A phenylalanine that follows a run of glutamates in a loop is the most distinctive residue of this site, which spans loops and helices of a HAMP domain-containing protein from Methanospirillum. The binder is an antibody Fv with a heavy chain (HC) and a light chain (LC). All structures and binding effects described here are computed predictions, and none has been measured.

Target sequence: MNQEGDVNRLLGEVNSLAAHISEGRLFERLDISVYEGLDREIREEINALINAALLPYQFMAEKIRVISTGEIPDRIEEEFSGAFEDTRNNLNQCIDAINLLVSDGLLLTKAMEDGRLDIRTDAGRHQASSVQSSRALIVLLMR

Starting design: VH: QVQLQESGPGLVKPSETLSLTCTVSGSSLTDFGVHWVRQPPGKGLEGLGVIKRSGSPLYNSALMSRVTISKDNSKSQVSLKMSSLTAADTAVYYCARALEFSALDVWGQGTTVTVSS VL: DIQMTQSPSSLSASLGDRVTISCSASQGIIGLLNWYQQKPDGTVKLLIYYTSSLQSGVPSRFSGSGSGTDYTLTISSLQPEDIATYYCQQGSNARVTFGGGTKLEIK

Predicted complex (target, then binder):
């Protein structure tokens, strides 16, 4: 295959992959198994670029999917940079806030079962919206 | 070329603390995490934990009460300490460099640790 | 921790055979599945990362596929140097876990 034919084949493969990605098919990569030398290296680097862009998104989307089922996922321990790190930190803050709200609810439920109405949530540990939910639970309990 | 080399005592006594060192050459410890993985004789690979590039450790659940992983970026060294050793801790211990999402792309040659009276 | 189940535990095949090794995760791992080769001398090297990406220097006869919880390593034409034990490993969280291994032997 001459260099122009090799480049045209690569271009066709990249265009096909890009179309699939735009349709939401995010797991496909360029096939490197039938190539060697520079043809393989170029495809490896393109796949690395795609991984760098898509894997952080897919990882965080999975955490959101777990939350949507009513489960609380583990915090993200993987390290990221730039905007991905900001997104990870924000998502971890959401997970932390959900855990605290559930913990406060369980504590209040146990206090009600044990006949203890003197237990209170620690409002200083919560984000603003969590604090409002904890206060509402305390007000309800006091009535 | 990034290379990892484990070092430490080959023979330790039960109830003592294992102390292993992984020396990293060819790259900076600020750029990647380093995992410790062990393999008991005739058994498979078992992850022990990681020291992330930030310096924060994370441990696999089964051993987290006995394992401490730390690093010294200026010496390019990662440390594994494991307390309260038993014969079950006899294994080959590896350190490995992590790419993103814990793909372990460079492994040390491993060091054999025998826990025996 | 995420449990990884690998099958078969051992496999005997002839030179030139197509060999397939399976790996299953206890939960979805979003394609963050890696494959390793451990030679009889204990040397471990990465073969495939993120399901299907071949590590530099790995022969093209190795390939990986899968999604969700189920993943496969394939050797298209078995060579004598492929005598080794193969491990899958999930990277969807930093507490990496490995499959039990598949010991590959040549008939």
């Amino acid at each position: 295959m001459n260099q122009e034919g090799d480049v045209n084949r690569l271009l066709g493969e990249v265009n096909s992959l890009a179309a699939h990605i735009s349709e939401g098919r995010l797991f496909e990569r360029l096939d490197i198994s039938v190539y060697e030398g520079l043809d393989r290296e170029i495809r490896e680097e393109i796949n690395a670029l795609i991984n760098a862009a898509l894997l952080p998104y897919q990882f965080m989307a999975e955490k959101i999917r777990v939350i949507s089922t009513g489960e609380i996922p583990d915090r993200i321990e993987e390290e990221f940079s730039g905007a991905f790190e900001d997104t990870r930190n924000n998502l971890n803050q959401c997970i932390d806030a959900i855990n605290l709200l559930v913990s406060d609810g369980l504590l209040l439920t146990k206090a009600m079962e044990d006949g203890r109405l003197d237990i209170r949530t620690d409002a200083g540990r919560h984000q603003a919206s969590s604090v409002q939910s904890s206060r509402a639970l305390i007000v309800l309990l006091m009535r | 070329q990034v290379q990892l080399q484990e070092s430490g005592p080959g023979l330790v006594k039960p109830s003592e603390t294992l102390s292993l060192t992984c020396t990293v050459s060819g790259s900076s410890l600020t750029d990647f995490g380093v995992h410790w993985v062990r393999q008991p004789p005739g058994k498979g690979l078992e992850g022990l934990g990681v020291i992330k590039r930030s310096g924060s450790p994370l441990y696999n659940s089964a051993l987290m009460s006995r394992v401490t992983i730390s690093k010294d970026n200026s010496k390019s060294q990662v440390s594994l300490k494991m307390s309260s050793l038993t014969a079950a801790d006899t294994a080959v211990y590896y350190c490995a460099r992590a790419l993103e999402f814990s793909a372990l792309d460079v492994w040390g040659q491993g060091t054999t640790v025998t826990v025996s009276s | 921790d995420i449990q990884m189940t690998q099958s078969p535990s051992s496999l005997s095949a002839s030179l030139g055979d197509r060999v397939t090794i399976s790996c299953s995760a206890s939960q979805g791992i979003i394609g963050l599945l890696n494959w390793y080769q451990q030679k009889p001398d204990g040397t471990v090297k990465l073969l495939i990362y993120y399901t299907s990406s071949l590590q530099s220097g790995v022969p093209s006869r190795f390939s990986g596929s899968g999604s969700g919880t189920d993943y496969t390593l394939t050797i298209s034409s078995l060579q004598p140097e492929d005598i080794a034990t193969y491990y899958c490993q999930q990277g969807s969280n930093a507490r990496v876990t490995f499959g039990g291994g598949t010991k590959l032997e040549i008939k």

Numbering runs sequentially along each chain, not by an antibody scheme. Binder residues carry HC or LC, and all others belong to the target. Each step is compared with the working design, the best one so far.

## Step 1: HC 54

What does HC Ser54→Tyr do in CDR-H2? It brings a large predicted loss. The serine hydrogen-bonds to Glu79 through both backbone and side chain, while the tyrosine variant has no reliable pose. A rigid ring may be hard to fit against this acidic loop.

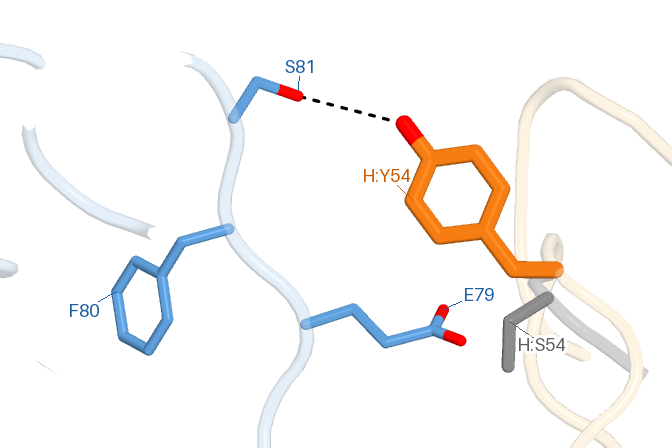
HC Ser54→Tyr beside Glu79, Phe80 and Ser81, with the old side chain gray, the new one orange and target residues blue. These views use one predicted model apiece and draw its polar contacts as dashes; the description keeps to bonds found in a majority of the models.

## Step 2: LC 30

How does LC Ile30→Leu fare in CDR-L1? Predicted binding is essentially unchanged. Both side chains rest against Phe59 and Glu62 on a target helix, so either hydrophobic shape appears to serve. The working design keeps isoleucine.

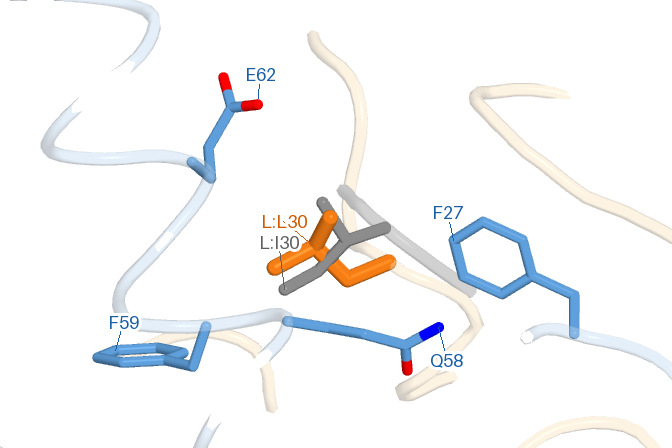
LC Ile30→Leu with Phe27, Gln58, Phe59 and Glu62.

## Step 3: HC 53, HC 101 and LC 50

What follows from combining HC Arg53→Ala, HC Phe101→Trp and LC Tyr50→Glu? The predicted loss is large. In the working design, HC Arg53 forms a salt bridge with Glu79 and a hydrogen bond with Ser81. HC Phe101, in CDR-H3, nestles among Leu55, Pro56, Phe59, Glu78 and Phe80, and LC Tyr50, in CDR-L2, lies on Asn51 and Leu55.

The variant cannot be placed with confidence. Removing a positive charge, enlarging a well-packed ring and putting an acid beside Leu55 could each hurt, and their effects cannot be separated.

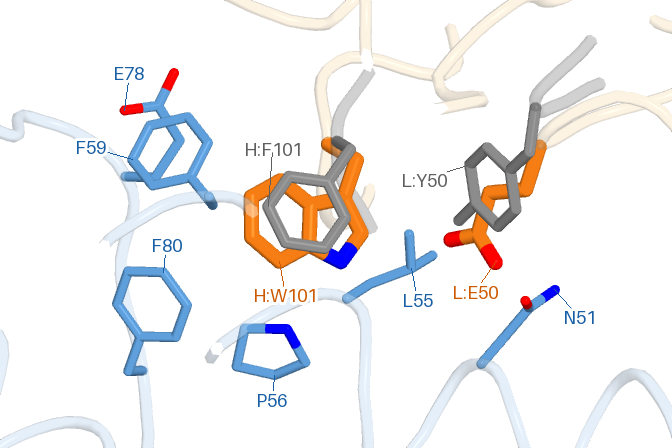
HC Phe101→Trp and LC Tyr50→Glu with Asn51, Leu55, Pro56, Phe59, Glu78 and Phe80.

## Step 4: HC 54

Where does HC Ser54→Arg leave the design? It shows no clear predicted gain or loss. Arginine keeps the backbone hydrogen bond to Glu79, forms salt bridges with Glu79 and Glu85, and hydrogen-bonds to the Phe80 backbone. The cost of desolvating and ordering a long side chain may cancel these additions. Evidently a large residue can fit here, perhaps if it is flexible, but serine stays.

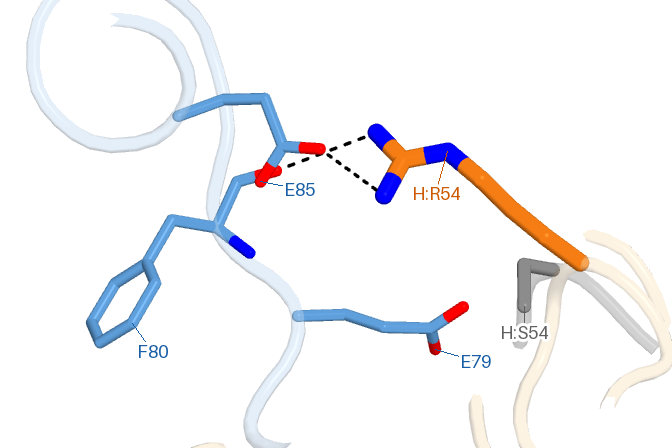
HC Ser54→Arg with Glu79, Phe80 and Glu85.

## Step 5: LC 30

What is the effect of LC Ile30→Asn? A large loss is predicted. Isoleucine covers Phe59 and Glu62, whereas asparagine yields no dependable model of the complex. Since the similarly sized leucine is tolerated, the likely trouble is a polar amide facing the Phe59 ring.

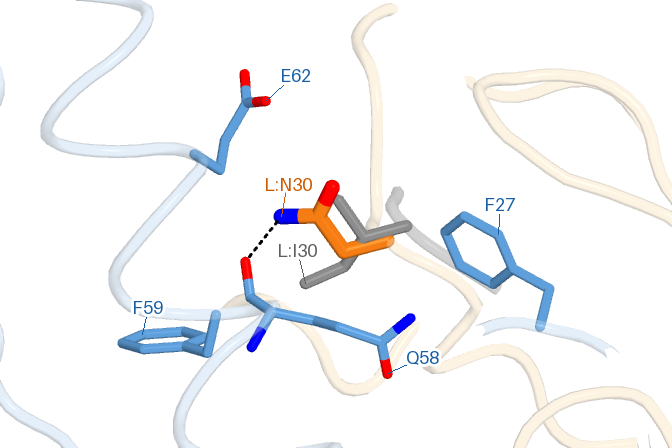
LC Ile30→Asn with Phe27, Gln58, Phe59 and Glu62.

## Step 6: HC 52, 53 and 101

How do HC Lys52→Ser, HC Arg53→Gln and HC Phe101→Met fare together? They produce a large predicted loss. HC Lys52 makes a salt bridge with Glu77, bonds to its backbone and leans on Glu79, the partner of HC Arg53. The edits remove both positive charges along with the ring that meets Phe59 and Phe80, and the pose becomes uncertain. This step alone cannot divide the blame.

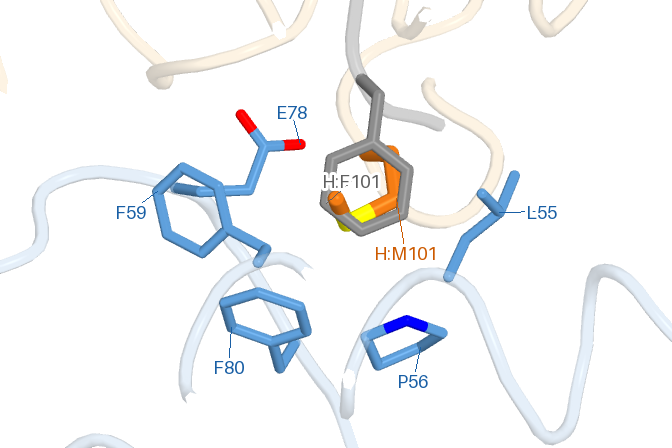
HC Phe101→Met with Leu55, Pro56, Phe59, Glu78 and Phe80.

## Step 7: LC 32

What happens with LC Leu32→Ile in CDR-L1? The result is a large predicted loss. Leucine sits against Leu55 and Phe59, and no trustworthy pose emerges for isoleucine. The two are equally large and both hydrophobic, so shape is the probable cause: isoleucine branches closer to the backbone and may crowd the loop.

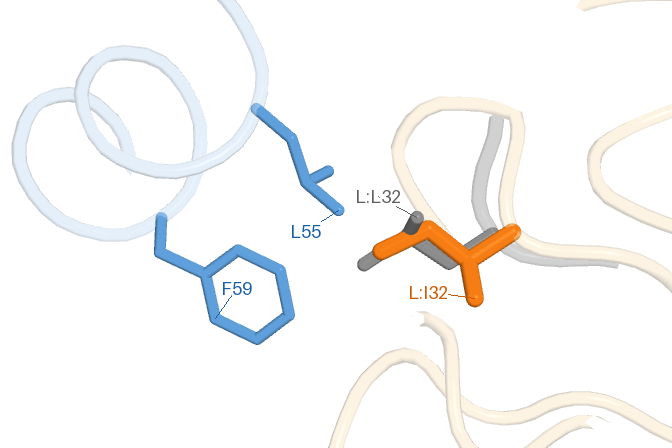
LC Leu32→Ile with Leu55 and Phe59.

## Step 8: HC 101

What does HC Phe101→Met do by itself? It gives a predicted loss. The ring spans the helix at Leu55, Pro56 and Phe59 and the loop at Glu78 and Phe80, while methionine leaves the placement in doubt. A flexible chain probably fills this space less well. The loss is milder than in step 6, suggesting that the CDR-H2 edits there add their own cost.

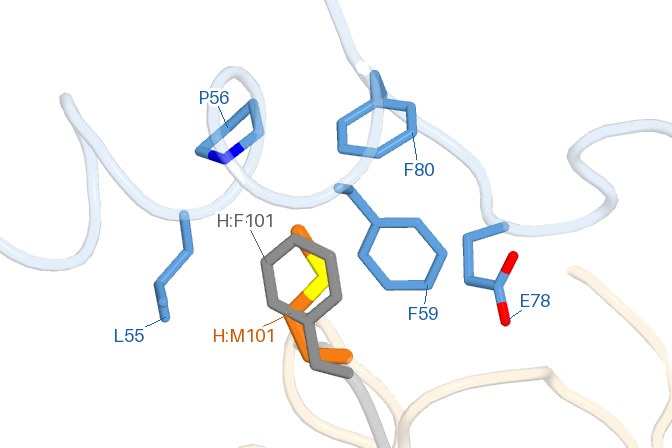
HC Phe101→Met alone, with Leu55, Pro56, Phe59, Glu78 and Phe80.

## Step 9: HC 101

And how does HC Phe101→Leu compare with the working design? Here the predicted loss is large. The phenylalanine's packing between helix and loop gives way to an unreliable pose. Taken with methionine, this implies that hydrophobicity is not enough, and that the ring's reach and flat face matter near Phe59 and Phe80.

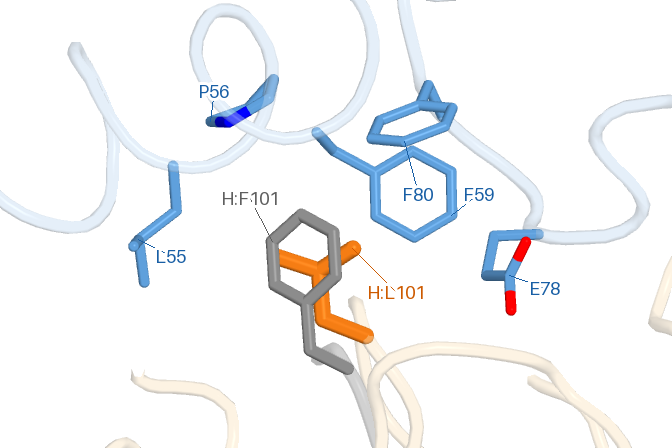
HC Phe101→Leu with Leu55, Pro56, Phe59, Glu78 and Phe80.

## Step 10: LC 30, 32 and 94

What comes of LC Ile30→Phe, LC Leu32→Lys and LC Ala94→Ser? The set incurs a large predicted loss. Beforehand, LC Ile30 and LC Leu32 both touch Phe59, and the backbone of LC Ala94, in CDR-L3, bonds to Glu78. Afterward there is no convincing pose to inspect. A charge against Leu55 and Phe59 is a plausible cause, though no edit is isolated.

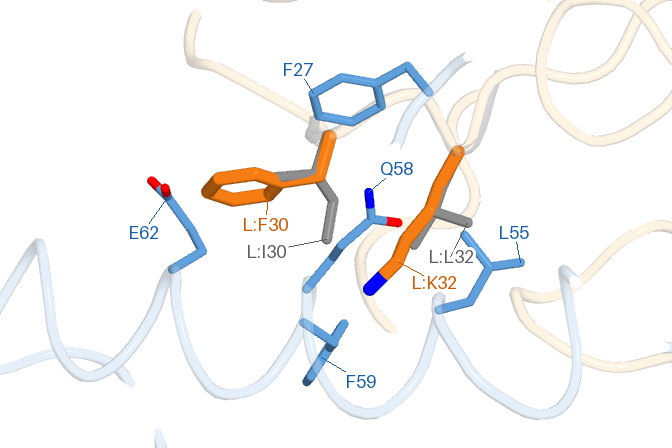
LC Leu32→Lys and LC Ile30→Phe, overlaid on the earlier design's pose, with Phe27, Leu55, Gln58, Phe59 and Glu62.

## Step 11: HC 100

What does HC Glu100→Leu do in CDR-H3? It delivers a predicted gain. The glutamate has no lasting contact with the target, whereas leucine packs against Glu78 and Phe80. The benefit may come both from covering the ring and from removing a negative charge near an acidic loop. The edit joins the working design.

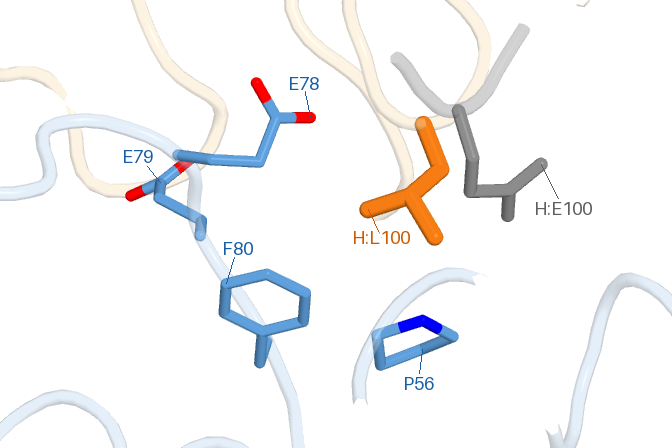
HC Glu100→Leu with Pro56, Glu78, Glu79 and Phe80.

## Step 12: HC 99

How does the neighboring edit HC Leu99→Asn turn out? The outcome is a predicted loss. Leucine only grazes Glu78 and asparagine makes no stable contact, but the residues beside it shift. HC Leu100 now meets Ala52 and Leu55, and HC Phe101 reaches Asn51 while leaving Phe59, Glu78 and Phe80. HC Leu99 therefore seems to hold CDR-H3 in position, and it is retained.

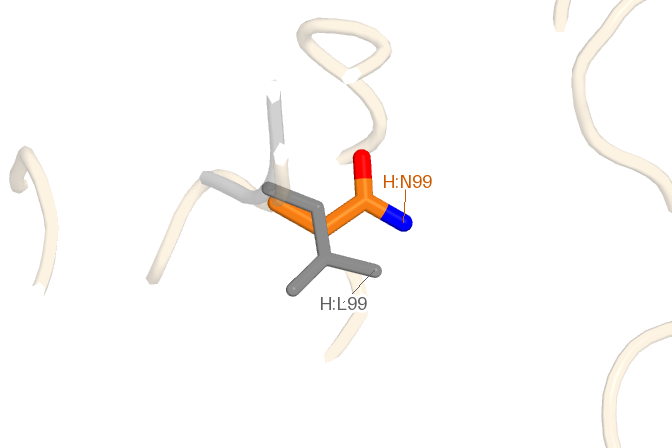
HC Leu99→Asn, with no target residue near enough to be drawn.

## Step 13: LC 94

What about LC Ala94→Leu? A gain is predicted. In the current working design the alanine no longer holds a consistent contact, while leucine lies against Glu77 and Glu78. Glutamate has a nonpolar stem beneath its charged tip, which may explain why a hydrophobic partner suits this spot. The edit is carried forward.

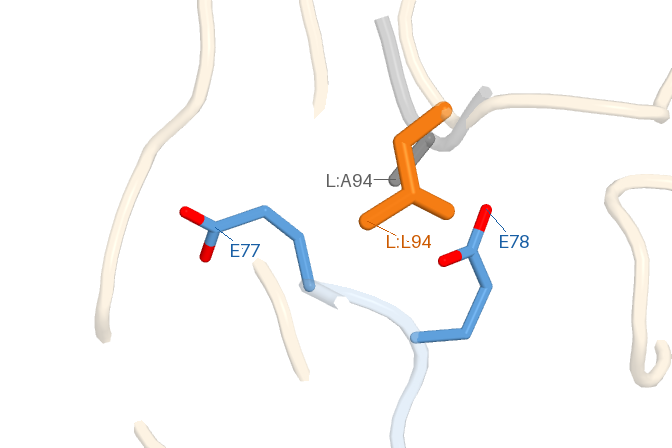
LC Ala94→Leu with Glu77 and Glu78.

## Step 14: LC 52

What follows from LC Ser52→Asn in CDR-L2? Predicted binding stays about level. Serine only brushes Arg29 and asparagine packs against it, but LC Leu32 loses touch with Leu55. The two changes may offset each other, and the working design keeps serine.

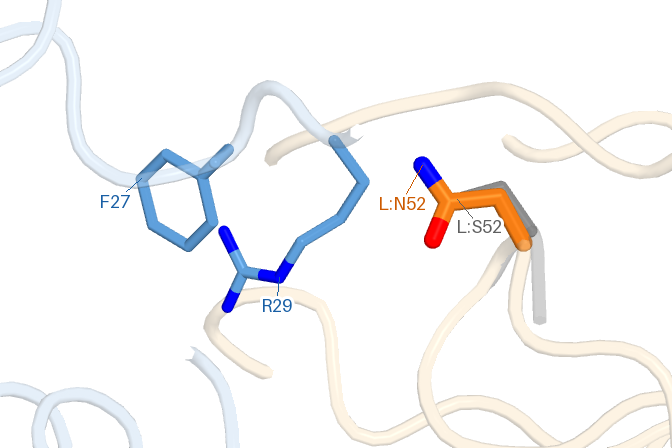
LC Ser52→Asn with Phe27 and Arg29.

## Step 15: HC 103, LC 30 and LC 31

How do HC Ala103→Ile, LC Ile30→Leu and LC Gly31→Ile fare as a set? Together they make a predicted gain, and all are kept. LC Gly31 scarcely reaches Phe27, whereas isoleucine packs on Phe27 and Leu55. LC Leu30 adds Phe27 to its contacts with Phe59 and Glu62. HC 103, in CDR-H3, has no steady target contact in either form.

Farther out, LC Ser60 gains a hydrogen bond to Glu36, while LC Leu54 leaves Ile32 and LC Val58 loses its backbone bond to Arg40. Better coverage of Phe27 is a reasonable explanation for the gain. LC Ile30→Leu is neutral alone in step 2, but neither of the other edits is tested separately.

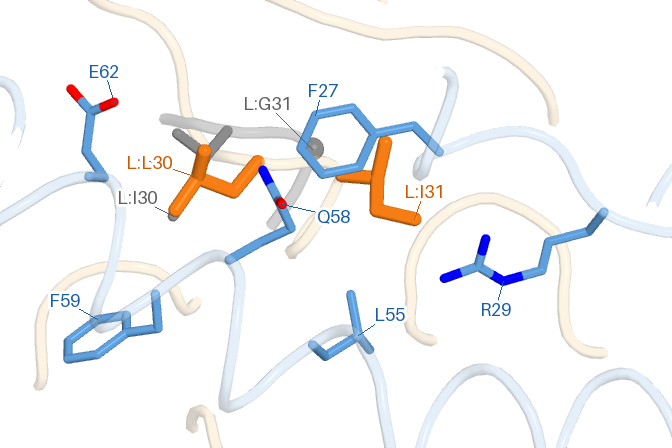
LC Ile30→Leu and LC Gly31→Ile with Phe27, Arg29, Leu55, Gln58, Phe59 and Glu62.

## Step 16: HC 54, HC 100 and LC 32

What results from HC Ser54→Arg, HC Leu100→Lys and LC Leu32→Phe? The combination shows a predicted loss. HC Arg54 again reaches Glu85 and the Phe80 backbone, HC Lys100 trades packing on Phe80 for a hydrogen bond to the Glu79 backbone, and LC Phe32 touches Phe59 instead of Leu55.

Nearby, LC Leu30 picks up Gln58, but HC Phe101 slips off Pro56 and Glu78, and HC Arg53 loses a bond to the Phe80 backbone. Because HC Ser54→Arg is neutral in step 4, suspicion falls on the other edits, without singling one out. None is kept.

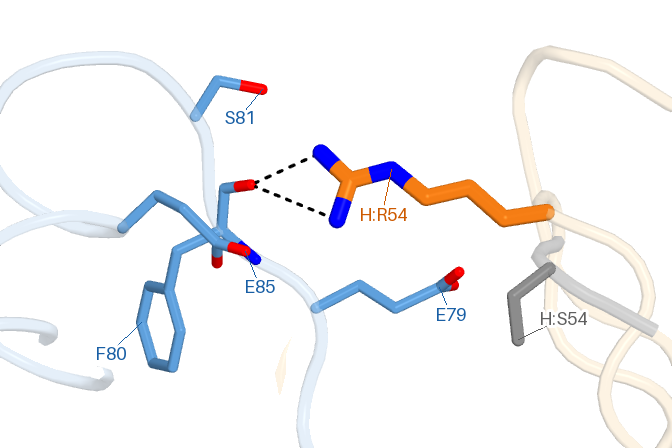
HC Ser54→Arg with Glu79, Phe80, Ser81 and Glu85.

## The resulting design

The best design is the one from step 15, carrying HC Glu100→Leu, HC Ala103→Ile, LC Ile30→Leu, LC Gly31→Ile and LC Ala94→Leu. It shows a large predicted gain over the start, with a confidently modelled interface.

Final design: VH: QVQLQESGPGLVKPSETLSLTCTVSGSSLTDFGVHWVRQPPGKGLEGLGVIKRSGSPLYNSALMSRVTISKDNSKSQVSLKMSSLTAADTAVYYCARALLFSILDVWGQGTTVTVSS VL: DIQMTQSPSSLSASLGDRVTISCSASQGILILLNWYQQKPDGTVKLLIYYTSSLQSGVPSRFSGSGSGTDYTLTISSLQPEDIATYYCQQGSNLRVTFGGGTKLEIK

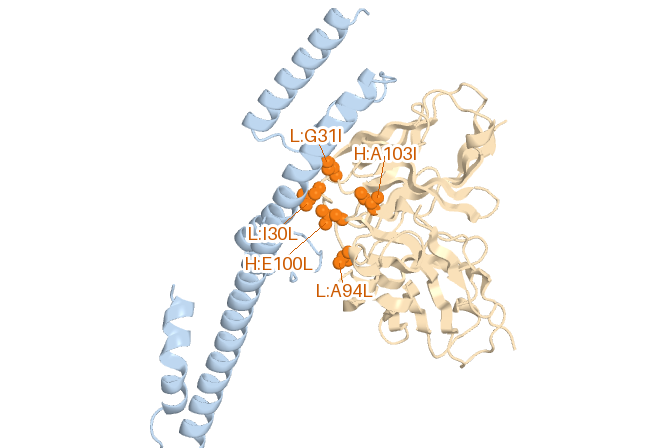
The whole final complex, with the target pale blue, the binder pale orange and the side chains that differ from the start as orange spheres.

## What the target wants

The predictions favor a hydrophobic center, with phenylalanine at HC 101 spanning Leu55, Pro56, Phe59 and Phe80. Leucine suits HC 100, against Phe80, and HC 99, where it appears to support the loop. On the light chain they favor leucine or isoleucine at LC 30, leucine at LC 32, and leucine at LC 94 against Glu77 and Glu78. Isoleucine at LC 31, over Phe27, and at HC 103 has support only as part of a set.

HC Lys52 and HC Arg53 pair with Glu77 and Glu79, and LC Tyr50 covers Asn51 and Leu55. These look worth keeping, although they are changed only in combinations. Serine suffices at HC 54, where extra salt bridges bring no predicted gain.

The predictions argue against tyrosine at HC 54, asparagine at LC 30 or HC 99, isoleucine at LC 32, glutamate at HC 100, and methionine or leucine at HC 101. Despite the site's many glutamates, the computed gains come with well-fitted hydrophobic side chains rather than added positive charge.